# Side-chain recognition between a minibinder and proteasome assembly chaperone 4-like

The target was proteasome assembly chaperone 4-like from Thoracicalcarea, possibly a single domain of that protein.

Target sequence: MVEPAEPRLGTHSFNCRHQSSIVHCQVLRLADSFFLWLADSPSFQQLAVGMPRGPEAVSSLLLNQGVRGQSDQLASRLARRTGKQVFVSCNVNLEDAALRQALEARVVEELKECPDKF

Starting binder: DVAERIREAFKKNPDYAEEIEEGAEEFIEVYEEDAKDLSEEETKFIKPLIEELYEFFKKIDKVYKELFG

All structures and outcomes described here were computed, and none was measured by experiment.

## The second helix

The G23S variant's predicted grip on the target was about the same as the starting design's. Binder Gly23 had only grazed target Gln85 and Phe87, whereas serine hydrogen-bonded to the first and rested against the second. Losses elsewhere, including binder Glu42's hydrogen bond to target Thr11, may have offset this. The starting design remained the incumbent, the best design so far.

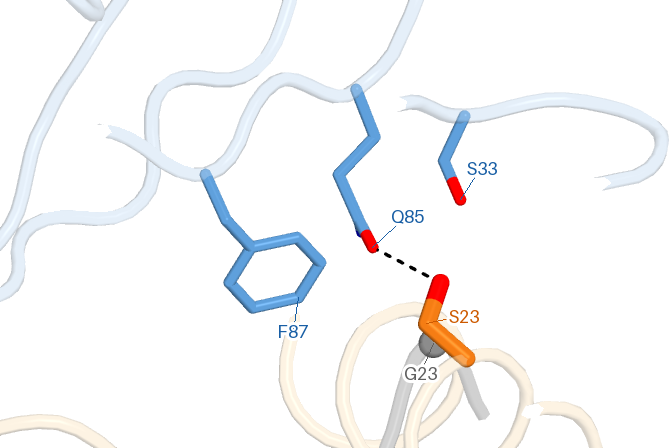
G23S near target Ser33, Gln85 and Phe87, with the old side chain gray, the new one orange and target residues blue. Here and below, any dashes link polar atoms that lie close in one sampled model; the discussion ignores those that don't recur across predictions.

The next substitution, E29S, brought no real change in predicted binding. Binder Glu29 had scarcely reached target Arg8, so little was apparently surrendered when serine made no lasting contact.

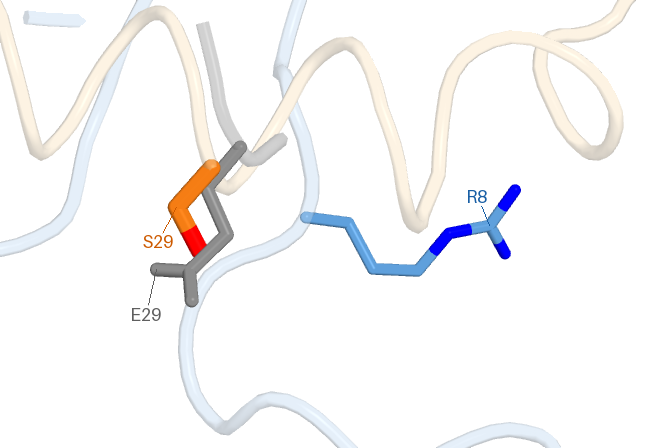
E29S beside target Arg8.

For mutant G23Q/E29Y/F57V, modelled binding was greatly diminished. Binder Gln23 lay against target Gln85 and Phe87, Tyr29 merely brushed target Arg8, and Val57 still met target Phe87. Binder Glu26 came close to the like-charged target Asp32, and binder Glu33 lost its salt bridge to Arg8. Both shifts could have hurt, but no single substitution could be blamed.

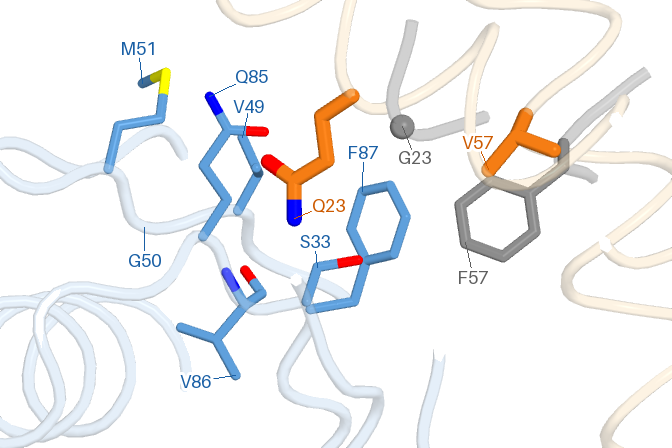
G23Q and F57V near target Met51, Gln85 and Phe87.

## The third helix and its neighbors

The E42S variant's predicted grip was looser than the incumbent's. Binder Glu42 had hydrogen-bonded to target Thr11, which the shorter serine probably could not reach. Binder Phe45 and Ile46 also slipped away from target His24 and Trp37, respectively, so the cost may have extended beyond that bond.

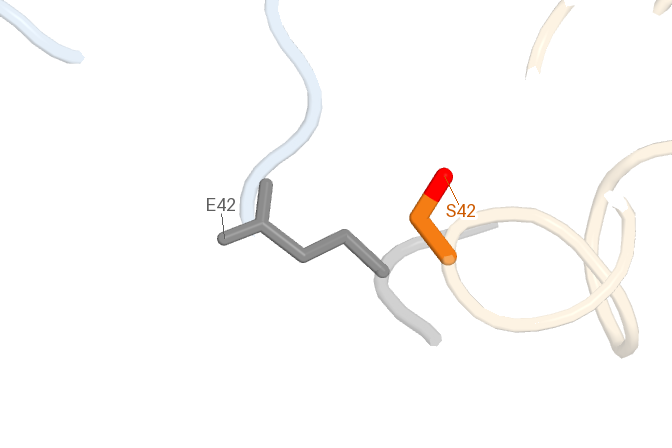
E42S, with the old binder laid onto the new pose and no target residue near enough to draw.

With G23V/L38V/F45M, the computed outcome was a steep decline. The variant could not be placed reliably on the target, leaving no new contacts to interpret. Previously, binder Gly23 had skimmed target Gln85 and Phe87, Leu38 had covered target Leu9, and Phe45 had lain against target His24, Trp37, Ser41 and Pro42.

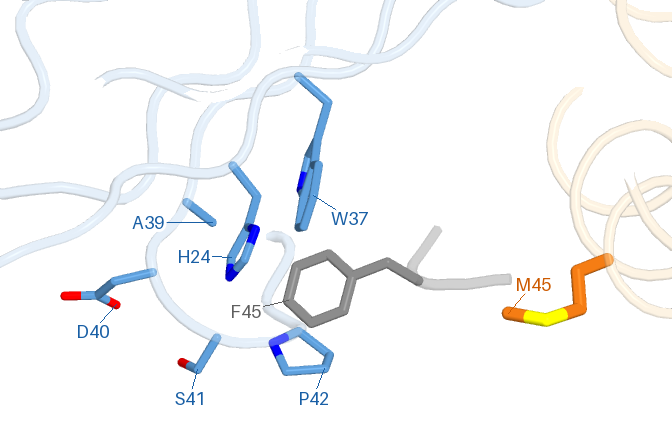
F45M near target His24, Trp37 and Pro42, with the variant laid onto the earlier design's pose.

## Along the second helix

Mutant D34S preserved predicted binding without improving it. Binder Asp34 had hydrogen-bonded to the backbone of target Arg8 and Leu9, while serine only skirted that loop. These bonds apparently added little, perhaps because water competed for them.

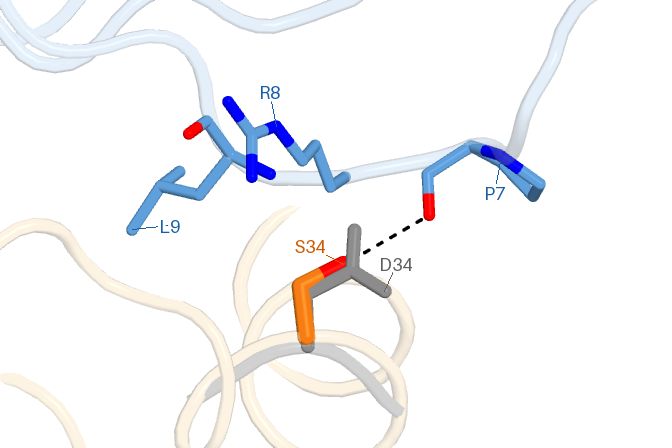
D34S beside target Pro7, Arg8 and Leu9.

The G23W variant's modelled grip was far looser. Where binder Gly23 had made almost no contact, tryptophan pressed against target Leu30, Ser33 and Phe87 and hydrogen-bonded to Ser33. However, binder Glu19 and Glu26 lost backbone hydrogen bonds with target Gln85 and Ala31, and binder Phe27 left target Leu28. The bulky ring probably wedged the helix away from its seat.

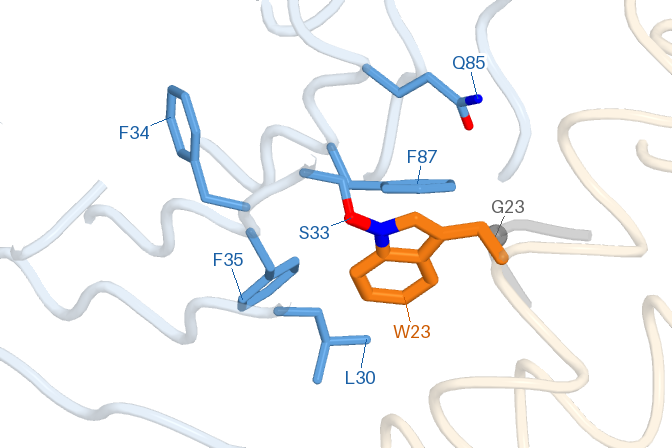
G23W among target Leu30, Ser33, Gln85 and Phe87.

## Around target Trp37 and Phe44

The substitution L49I improved predicted binding, and the variant became the incumbent. Like leucine, binder Ile49 nestled against target Trp37, Pro42 and Ser43, but it also reached Phe44, while binder Leu53 gained target Leu47. Branching nearer the backbone seemed to suit this hydrophobic patch, even though hydrogen bonds to target Thr11 and Ala31 disappeared.

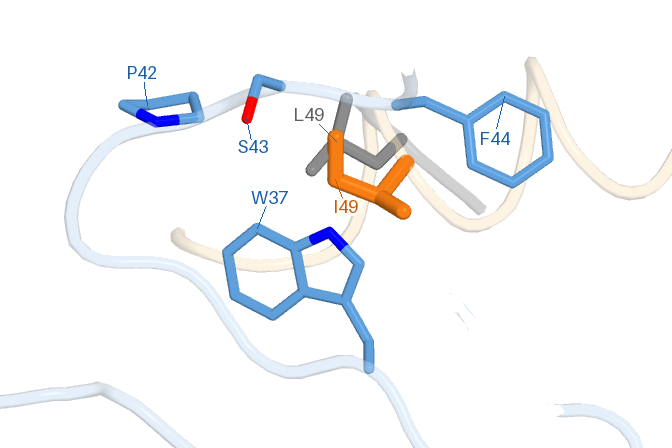
L49I against target Trp37, Pro42, Ser43 and Phe44.

In mutant I46E, computed binding was diminished. Binder Ile46 had leaned on target Gln26, and glutamate replaced that packing with a hydrogen bond involving backbone. Binder Asp34 and Leu38 also lost contacts with target Leu9. Stripping water from a charged group at this site plausibly cost more than the bond returned.

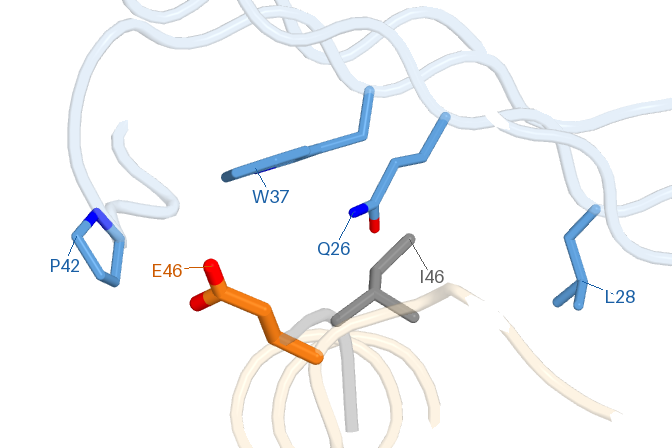
I46E near target Gln26, Leu28 and Trp37.

The E52S variant's predicted grip was essentially unchanged, and it was not adopted. Serine touched target Phe44 as binder Glu52 had, suggesting that neither length nor charge mattered much there.

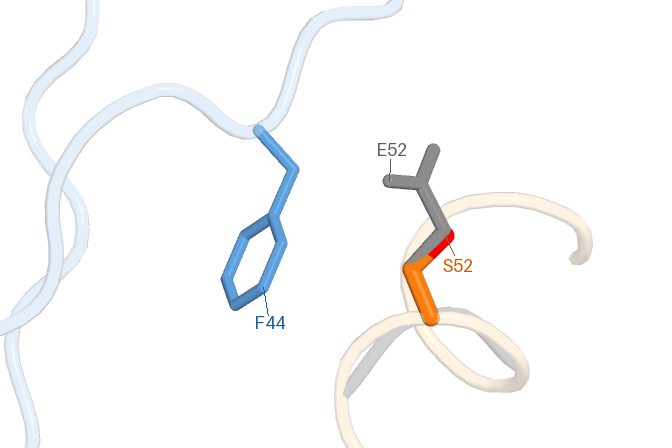
E52S beside target Phe44.

## The first helix and the ends of the second

The substitution R5Q gave an improvement in modelled binding and was carried forward. In the incumbent, binder Arg5 had only grazed target Leu62, Leu63 and Asn64. Glutamine settled against Leu63 and hydrogen-bonded to the Asn64 backbone, while binder Val2 and Ile20 gained target Leu63 and Leu62, respectively. A shorter, neutral amide probably let the helix approach this leucine-rich strand more closely.

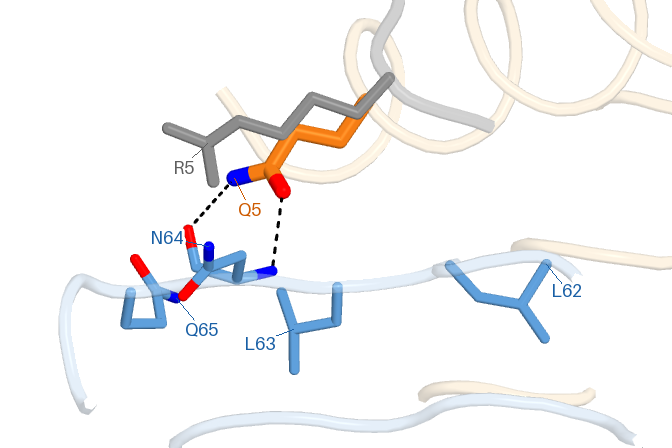
R5Q beside target Leu62, Leu63 and Asn64.

Mutant Q5M/A9I/F57V showed greatly diminished predicted binding. Binder Met5 lost glutamine's packing and hydrogen bond and barely reached target Leu62, which Ile9 contacted as alanine had. Binder Val57 no longer held target Phe87. The losses at positions 5 and 57 were both plausible causes, but the trial did not separate them.

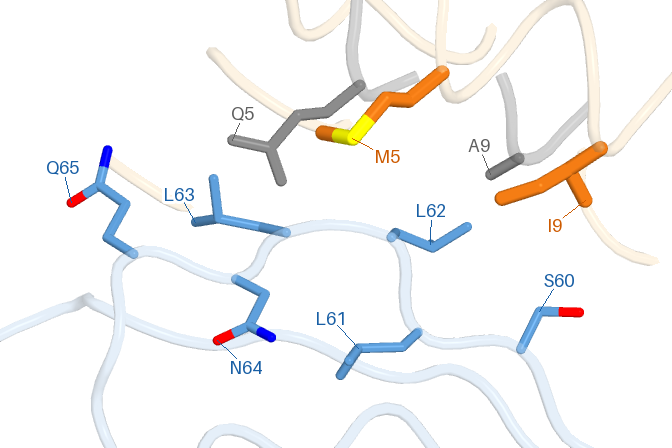
Q5M and A9I along target Leu62, Leu63 and Asn64.

The V2P/Y16L/Y31L variant's computed grip was tighter, making it the new incumbent. Binder Pro2 kept valine's contact with target Leu63, and Leu16 retained target Met51 and Val58 but gave up Arg53. Binder Leu31 packed against target Leu9, which tyrosine had hardly touched. Meanwhile, binder Phe27 exchanged target Leu28 for Phe34, Phe35 and Phe87. Better hydrophobic seating was a reasonable explanation, though the credit belonged to the set as a whole.

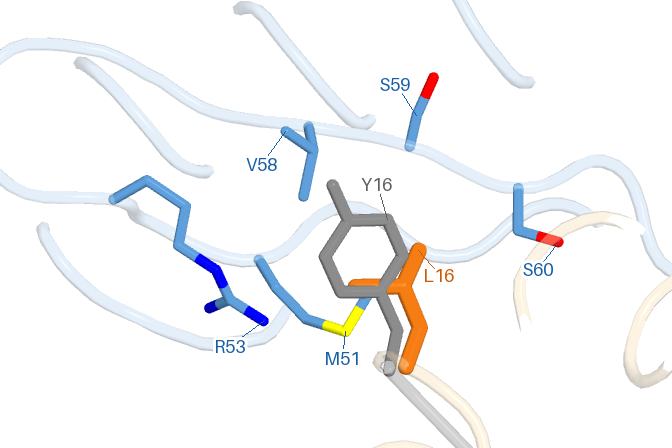
Y16L near target Met51, Arg53 and Val58.

With L16F/E29F/F57Q, predicted binding declined sharply, and no trustworthy bound arrangement emerged. In the incumbent, binder Leu16 had rested on target Met51 and Val58, Glu29 had formed a salt bridge with target Arg8, and Phe57 had met target Phe87. This was another setback involving the replacement of Phe57, although that change was never tested alone.

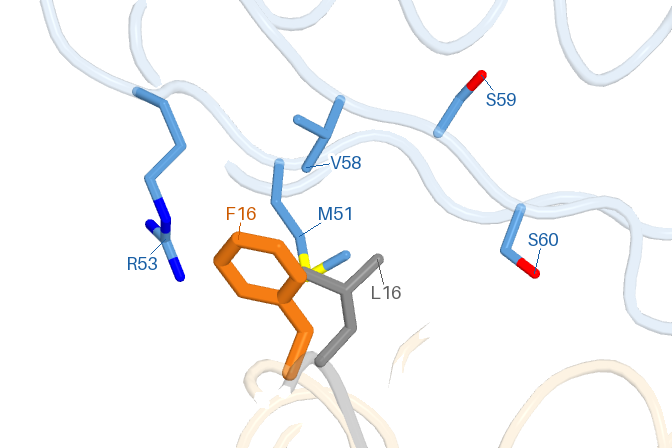
L16F near target Met51, Arg53 and Val58.

## The hydrophobic center and the rim

Mutant L53K had greatly diminished modelled binding. Binder Leu53 had sat among target Phe35, Phe44 and Leu47. Lysine kept both phenylalanines and exchanged Leu47 for Trp37, but it brought a charge into nonpolar surroundings, probably at a heavy cost in lost hydration. Binder Glu29 and Asp34 also lost their salt bridges to target Arg8.

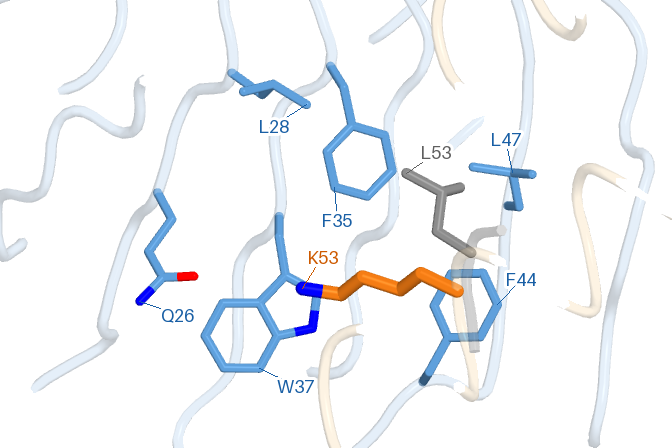
L53K among target Phe35, Trp37, Phe44 and Leu47.

The G23N variant's predicted grip was looser. Unlike binder Gly23, asparagine packed against target Gln85 and Phe87 and hydrogen-bonded to Gln85. Yet binder Glu19 lost its backbone hydrogen bond with Gln85, as it had with tryptophan or glutamine at position 23, and binder Glu29 lost its salt bridge to target Arg8. The site seemed to have room for little more than serine.

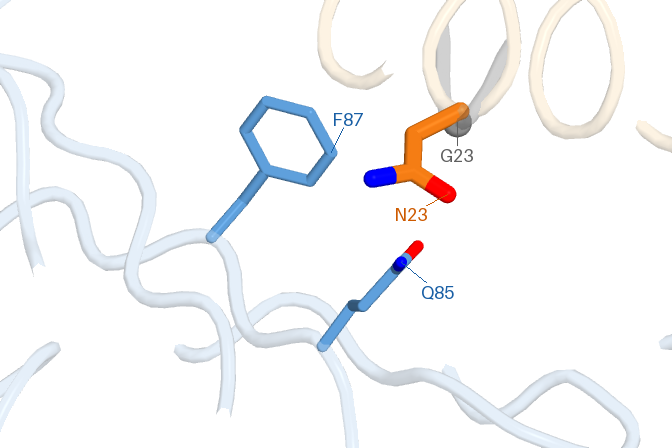
G23N beside target Gln85 and Phe87.

The substitutions P2K/I6V/E51N left computed binding about the same, and the incumbent stood. Binder Lys2 met target Leu63 as proline had, Val6 stayed as marginal to target Leu62 as isoleucine, and position 51 remained without a lasting contact. These peripheral sites appeared tolerant.

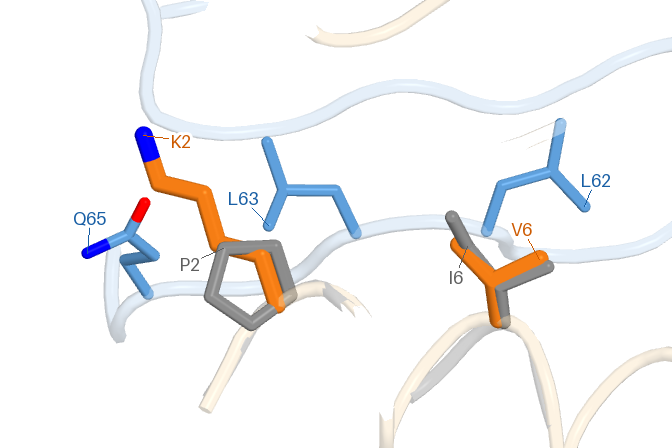
P2K and I6V near target Leu62, Leu63 and Gln65.

## The interface as a whole

The best design carried V2P/R5Q/Y16L/Y31L/L49I. It was predicted to bind far better than the starting design, with a confidently modelled interface.

Final binder: DPAEQIREAFKKNPDLAEEIEEGAEEFIEVLEEDAKDLSEEETKFIKPIIEELYEFFKKIDKVYKELFG

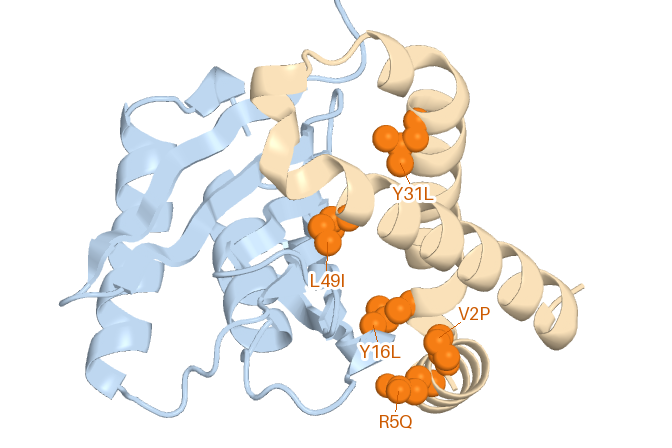
The final complex, with the target pale blue, the binder pale orange and side chains that differ from the start as orange spheres.

The predictions favored a well-fitted hydrophobic face on the binder's third helix: isoleucine at 49 and leucine at 53 against target Phe35, Trp37, Phe44 and Leu47, and isoleucine at 46 against target Gln26. Binder Phe45, Phe56 and Phe57 extended that face, though their individual contributions were not established. On the second helix, the favored design placed Phe27 against the target's phenylalanines, Leu16 against target Met51 and Val58, and Leu31 against target Leu9.

Among polar groups, the predictions favored glutamine at binder position 5, bonded to the target Asn64 backbone, and glutamate over serine at 42, facing target Thr11. Acidic binder residues paired with target Arg8 and Arg53, although serine was tolerated at 29 and 34 in the starting design, and later at 52. The changes to avoid were glutamate at 46, lysine at 53 and side chains larger than serine at 23, with replacement of Phe57 also suspect. New contacts did not raise predicted affinity when they came with a buried charge or apparent crowding.